# Fitting a minibinder to dTDP-4-dehydrorhamnose 3,5-epimerase

A glutamate in a surface loop of the target, dTDP-4-dehydrorhamnose 3,5-epimerase from Shigella flexneri, sits among tyrosines, aliphatic side chains and an arginine of a 64-residue helical minibinder. Nothing here has been assayed: all structures and effects on binding are a model's predictions.

Target sequence: MNVIKTEIPDVLIFEPKVFGDERGFFMESFNQKVFEEAVGRKVEFVQDNHSKSTKGVLRGLHYQLEPYAQGKLVRCVVGEVFDVAVDIRKSSPTFGKWVGVNLSAENKRQLWIPEGFAHGFCVLSDEAEFVYKTNNFYSKMQERGILWSDKSINIEWPVQNPLLSDKDINGQKFVDADYFI

Starting binder: MSDDDYELPSSLALHLSSRVARAYVLAVRQLRRIQRRYERGEISEAEAQAEMDRVRRELERAVQ

Co-folded model of the target and the binder:
């Protein structure tokens, strides 16, 4: 397992060791002990999610407030996405900053997005299947959305005319959002 | 999970003083208690959200 710090050090890229030949490959896509050593704390994942989306679909920016704050370990198992984490911890030196990482079936990269971040992605391939683990359960009452195109965050999305849900079109402006402290 | 089992994630703790980190933990314990009252049907969704908003505002004020 190779672990890479992004420009926001709490956001980590994981690169599994891949063993393979012409017949296919094997990798430990998740190992609890290895993961917790890299993150430096106990993390108990309680929910796995799987979605399929077509080219140009953009989902985000999503998070949940306490007591349902979520850390997410995300990966793309079919196709390719541009995956984004936005720091919404008001006390952070990187508050309002973002990182973007290409995740694909080919590169097998995973992104750790801890509590205190908003998350989104857009689909670059004809389709993508996106899989992630969360360390807390879904809460409709605590879910929040920040506008994907917010000008103060100014994410450089590699798609011009994304396909969005009605909820994601109507995300909050960053300046009006509920932050973590 | 009980209200007292909450452990502050390092991503949230990293930028907080010990005093602020403790205030955050106490606020989350209050939020968990409100959530449980909602789940037991003791308060409505609107009441739960209002009480949670009050706890969050108190936390923000305590951090200043």

That glutamate is the target's Glu66. The binder's helix 1 lies by target Arg89 and Glu115, helix 2 runs past target Glu66 to Tyr68, and helix 3 reaches target Met141 and Ile181. Each mutant is made from the template, meaning the best binder so far, and every substitution is in the binder.

## 1. His15Asp

What does His15Asp do in the loop after helix 1?

Result: It is predicted to destabilize the complex. Histidine rests against the target's Ser91, Ser92 and Pro93, whereas aspartate finds no lasting partner. The binder's Leu14 picks up contacts nearby, but these apparently cannot replace the ring. The template keeps histidine.

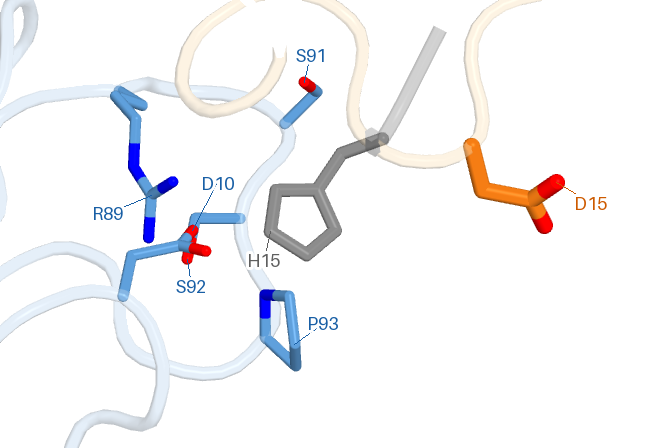
His15Asp, with the old side chain in gray, the new one in orange, and target residues including Ser91, Ser92 and Pro93 in blue. Each close-up shows one of several predicted models, with close polar atoms joined by dashes; the text counts only contacts that most of the models share.

## 2. Leu14Asn

How does the polar substitution Leu14Asn fare in helix 1?

Result: Predicted binding is slightly improved, and this mutant becomes the template. Leucine only grazes the target's Asp10, while asparagine donates a hydrogen bond to it. An amide is probably a better neighbor for a carboxylate than a hydrocarbon is.

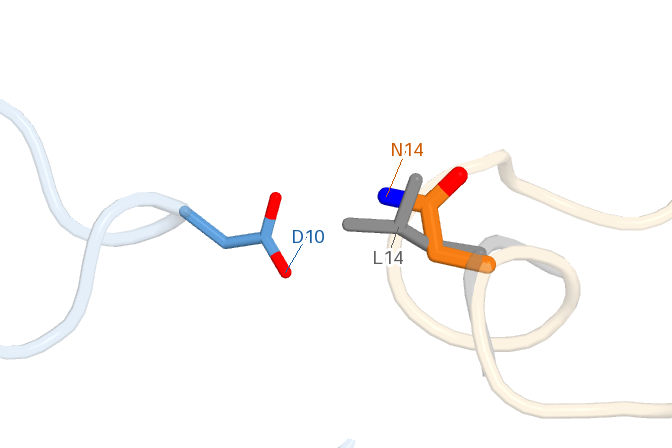
Leu14Asn beside the target's Asp10.

## 3. Arg56Phe

What happens when Arg56Phe puts an aromatic ring on helix 3?

Result: The modelled interface deteriorates, so arginine stays. Despite the like charge of target Arg144 nearby, arginine lies against target Leu65 and hydrogen-bonds to Gln142 and the Glu66 backbone. Phenylalanine touches target Leu65 and Glu66 but cannot make those bonds, a likely reason for the decline. The binder's Tyr6 also loses its bond to target Glu66.

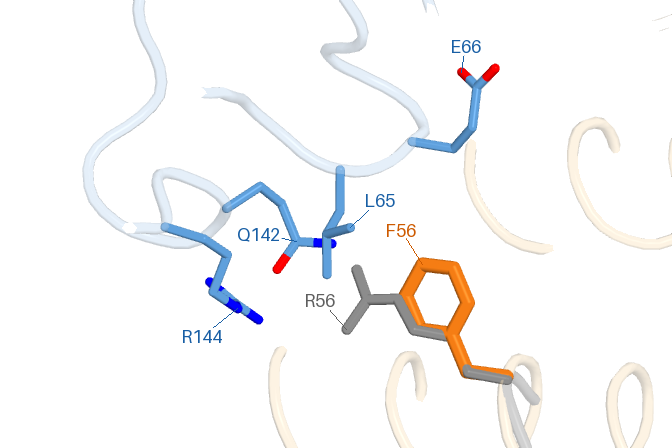
Arg56Phe with target Leu65, Glu66, Gln142 and Arg144.

## 4. Val28Gly

What follows when Val28Gly removes a side chain from helix 2?

Result: The substitution is predicted to be deleterious and is dropped. Valine presses against the target's Glu66. Glycine makes no stable contact, and the binder's Tyr24 also lets go of that glutamate. Lost packing and glycine's low helix propensity may both contribute.

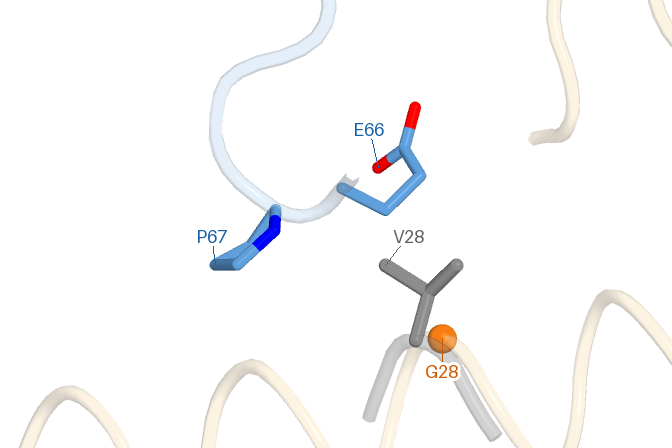
Val28Gly near target Glu66 and Pro67.

## 5. Pro9Asn and Leu12Ile

How do Pro9Asn, in the binder's opening loop, and Leu12Ile, in helix 1, act together?

Result: Predicted binding is essentially unchanged, and the template stands. Proline's contact with target Glu115 gives way to backbone-mediated hydrogen bonds with target Arg41 and Lys42. Isoleucine retains leucine's contacts with target Glu115 and Phe180 but misses Arg89. Gains and losses may cancel.

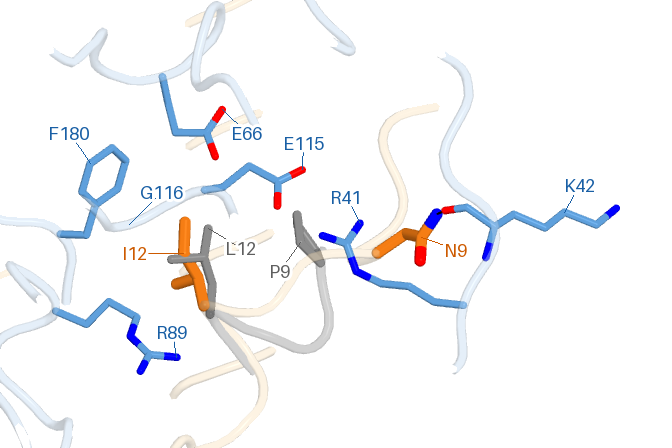
Pro9Asn and Leu12Ile among target residues including Arg41, Lys42, Arg89, Glu115 and Phe180.

## 6. Tyr24Arg

What is the effect of adding positive charge to helix 2 with Tyr24Arg?

Result: It is predicted to destabilize the complex greatly, and tyrosine is retained. Tyrosine hydrogen-bonds to the target's Glu66 and fits against both that residue and Ile181. Arginine merely brushes them and target Phe180. A complementary charge seems no substitute for a rigid ring that fills the space and positions a hydroxyl.

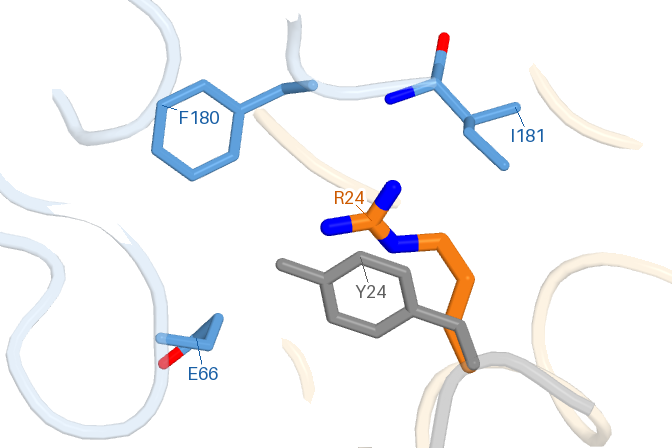
Tyr24Arg with target Glu66, Phe180 and Ile181.

## 7. His15Trp, Tyr38Phe and Gln49Asp

What comes of combining His15Trp in the loop after helix 1, Tyr38Phe in helix 2 and Gln49Asp in helix 3?

Result: The combination is predicted to be neutral and is not adopted. Tryptophan covers target Ser91, Ser92 and Pro93 as histidine does, and phenylalanine preserves tyrosine's contact with target Met141. Binder position 49 stays marginal. Exchanging ring for ring plausibly conserves the packing, though no substitution is tested alone.

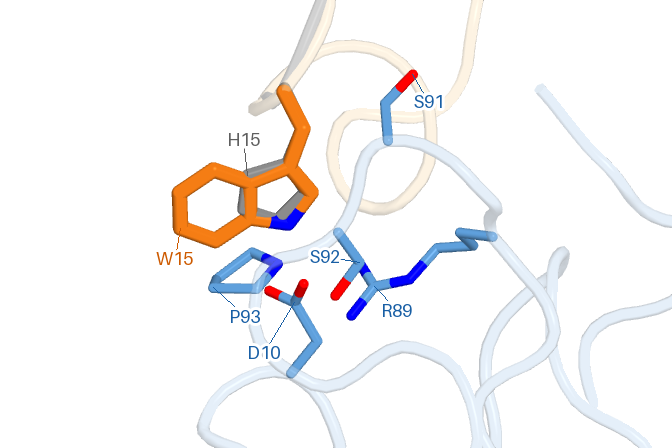
His15Trp with target residues including Ser91, Ser92 and Pro93.

## 8. Asn14Lys

How does helix 1 respond to Asn14Lys?

Result: The mutant is slightly favored by the calculation and becomes the template. Asparagine's hydrogen bond to target Asp10 is replaced by a salt bridge, and the lysine also lies along the aspartate. Charge pairing probably supplies the small gain.

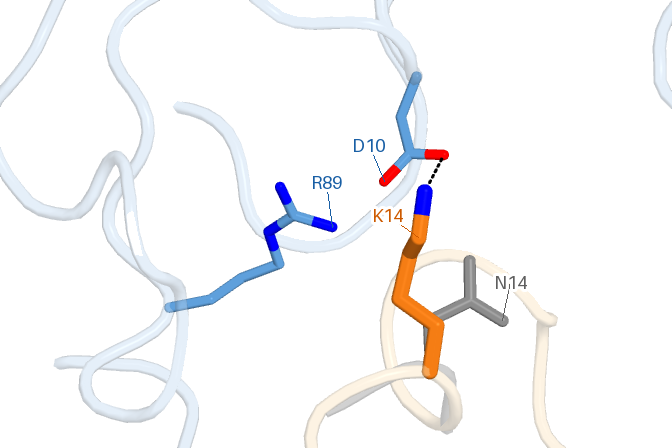
Asn14Lys with target Asp10 and Arg89.

## 9. Leu12Phe, Arg32Asn and Arg56Tyr

What if helices 1, 2 and 3 receive Leu12Phe, Arg32Asn and Arg56Tyr, respectively?

Result: Predicted binding is sharply reduced, and none is kept. Phenylalanine adds target Gly116 to leucine's contacts, while the binder's Pro9 and Ser11 lose packing nearby, possibly through crowding. Asparagine nearly loses arginine's contact with target Pro67. Tyrosine keeps the bond to the target's Glu66 backbone but gives up Leu65 and Gln142. The cost cannot be assigned to any one substitution.

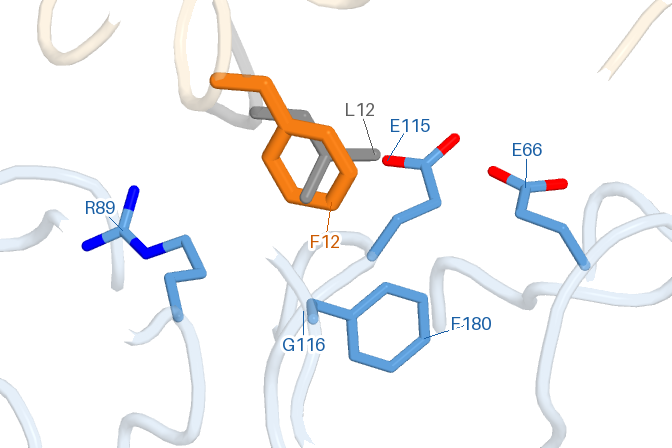
Leu12Phe with target Glu66, Arg89, Glu115, Gly116 and Phe180.

## 10. Ser2Asn, Ala21Gln and Asp53Glu

What do Ser2Asn in the opening loop, Ala21Gln in helix 2 and Asp53Glu in helix 3 do jointly?

Result: They are predicted to be slightly beneficial, and all enter the template. None of these positions holds a lasting contact with the target before or after, so contacts do not explain the gain.

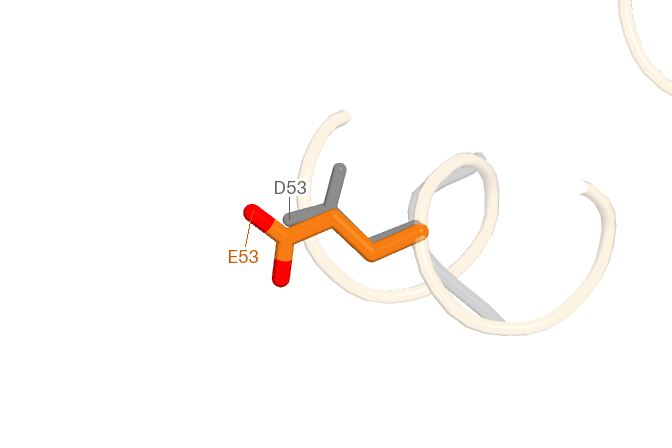
Asp53Glu, with no target residue near enough to be drawn.

## 11. Ala48Tyr

How does the added bulk of Ala48Tyr play out on helix 3?

Result: The modelled interface is about as good as before, and alanine stays. Tyrosine keeps alanine's contact with target Met141 and adds a hydrogen bond to target Gln142. However, the binder's Tyr38 and Met52 come away from that methionine, which suggests that the ring trades existing contacts for its own.

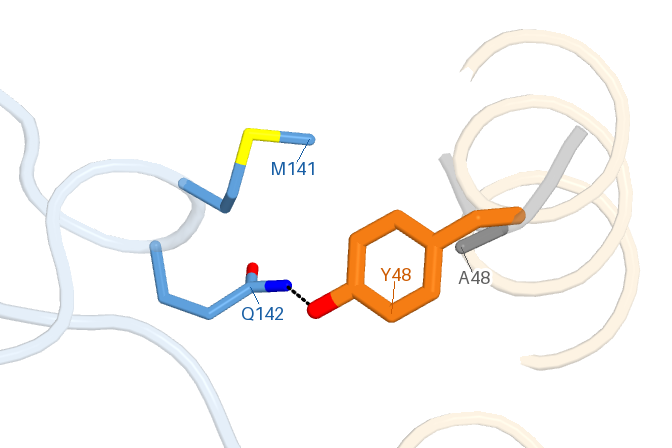
Ala48Tyr beside target Met141 and Gln142.

## 12. Gln35Trp and Tyr38His

What happens with Gln35Trp and Tyr38His, a turn apart on helix 2?

Result: The pair is predicted to be neutral, leaving the template as it is. Glutamine leans on target Tyr68, while tryptophan also hydrogen-bonds to it and reaches target Met141. Histidine touches that methionine as tyrosine does. The binder's Glu39 loses its bond to target Tyr68, perhaps offsetting the additions.

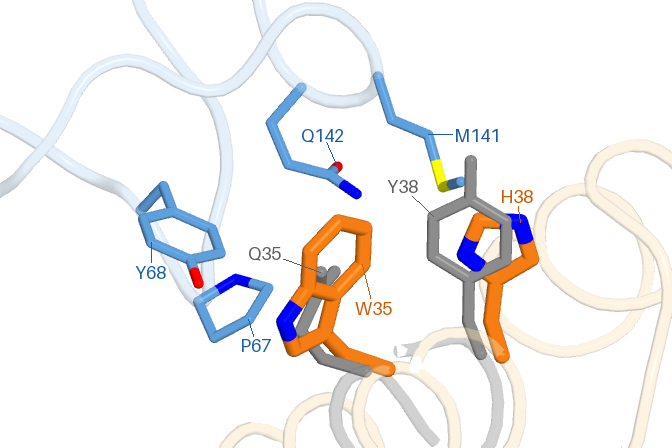
Gln35Trp and Tyr38His with target Pro67, Tyr68, Met141 and Gln142.

## 13. Lys14Phe

What does exchanging charge for a ring, as Lys14Phe does, mean for helix 1?

Result: The mutant is disfavored by the calculation, so lysine remains. Phenylalanine gives up the salt bridge with target Asp10 and settles on target Arg89, Ser92 and Pro93, where the binder's Leu12 and His15 lose some of their packing. The ring appears to compete for surface that is already covered.

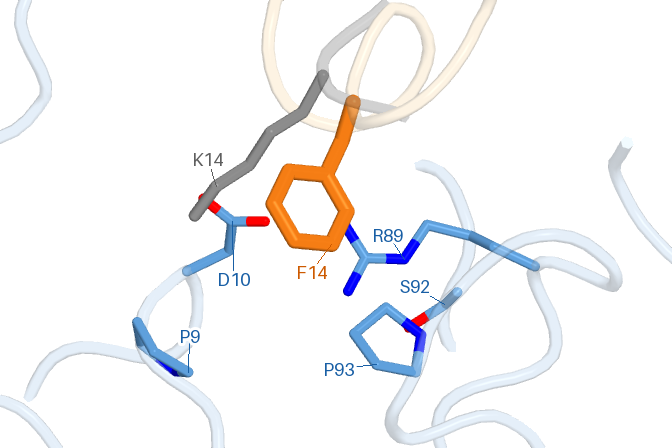
Lys14Phe with target residues including Asp10, Arg89, Ser92 and Pro93.

## 14. Gln35Arg

How does the longer, charged side chain of Gln35Arg fare on helix 2?

Result: Predicted binding is reduced, and the template is unaltered. Arginine keeps glutamine's contact with target Tyr68 and adds hydrogen bonds to target Asn136 and the Pro67 backbone. Farther off, however, the binder's Tyr6, Pro9 and Ser11 lose interactions with target Glu66, Glu115 and Arg89, respectively. Accommodating arginine may shift the whole binder.

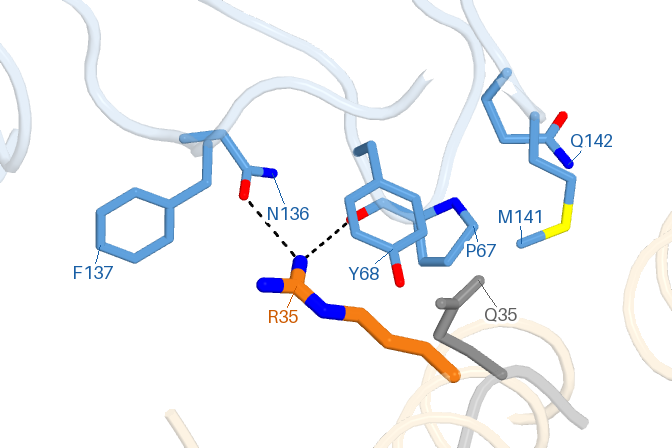
Gln35Arg with target residues including Pro67, Tyr68 and Asn136.

## 15. Ala23Leu and Met52Phe

What comes of pairing Ala23Leu in helix 2 with Met52Phe in helix 3?

Result: The modelled interface improves slightly, and both join the template. Methionine touches target Met141, whereas phenylalanine spans Met141 and Gln142. The binder's Glu45 also replaces its Ala48 against target Met141. Position 23 has no persistent target contact either way. Broader packing by the ring is a plausible cause, but leucine could contribute within the binder.

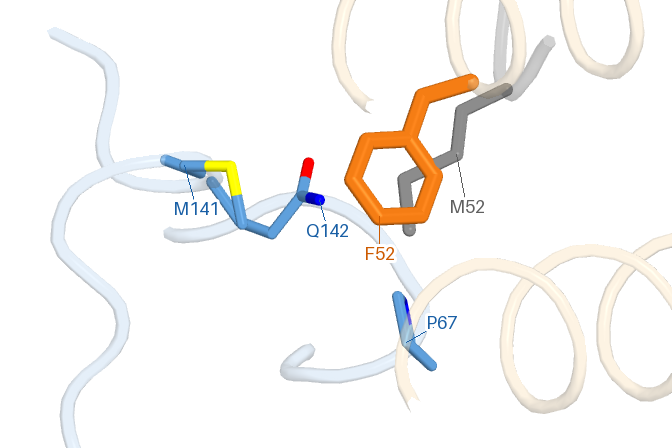
Met52Phe with target Pro67, Met141 and Gln142.

## 16. Gln35Glu

What changes when Gln35Glu turns an amide on helix 2 into an acid?

Result: Predicted binding is about the same, and glutamine is kept. Glutamate still rests on target Tyr68 and now hydrogen-bonds to it. Meanwhile, the binder's Arg56 loses its bond to the target's Glu66 backbone, and binder Val63 leaves target Ile181, which may even the balance.

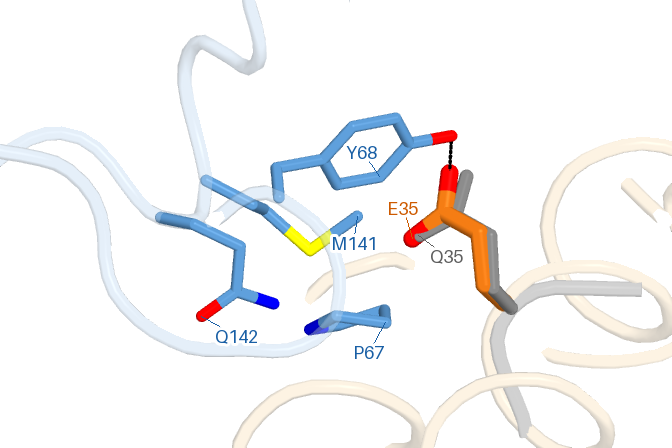
Gln35Glu with target Pro67, Tyr68, Met141 and Gln142.

## Which design comes out best?

The best design carries Ser2Asn, Leu14Lys (by way of asparagine), Ala21Gln, Ala23Leu, Met52Phe and Asp53Glu. Each accepted step is slight, yet predicted binding is greatly improved over the start, and the interface is modelled with confidence.

Final binder: MNDDDYELPSSLAKHLSSRVQRLYVLAVRQLRRIQRRYERGEISEAEAQAEFERVRRELERAVQ

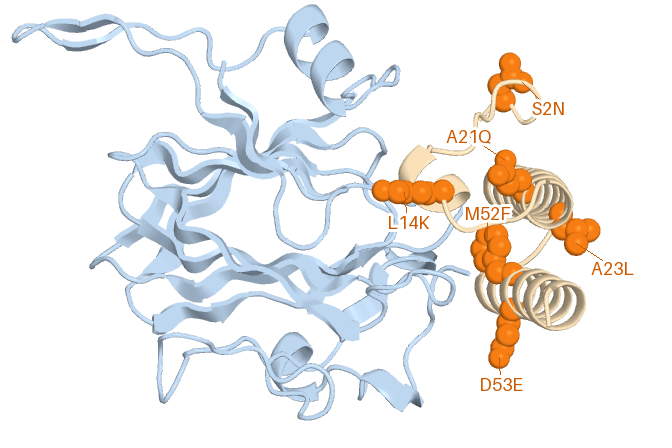
The whole final complex, with the target in pale blue, the binder in pale orange and side chains that differ from the start as orange spheres.

## What does this target want from a binder?

The predictions favor close packing and well-placed hydrogen bonds around the target's Glu66. On the binder, that means tyrosine at 24, a compact hydrophobic side chain such as valine at 28, and arginine at 56, which also reaches target Gln142.

Around this center, they favor a partner for target Asp10 at binder position 14, with lysine ahead of asparagine, and a ring at 15 over target Ser91 to Pro93. Near target Met141, several rings appear tolerated at binder position 38, and phenylalanine at 52 is slightly favored in company with leucine at 23.

The calculations argue against aspartate at binder position 15, glycine at 28, arginine at 24 or 35, and phenylalanine in place of Lys14 or Arg56. New contacts at 35 or 48 bring no predicted gain when established ones are lost elsewhere, so each substitution is best judged across the whole interface.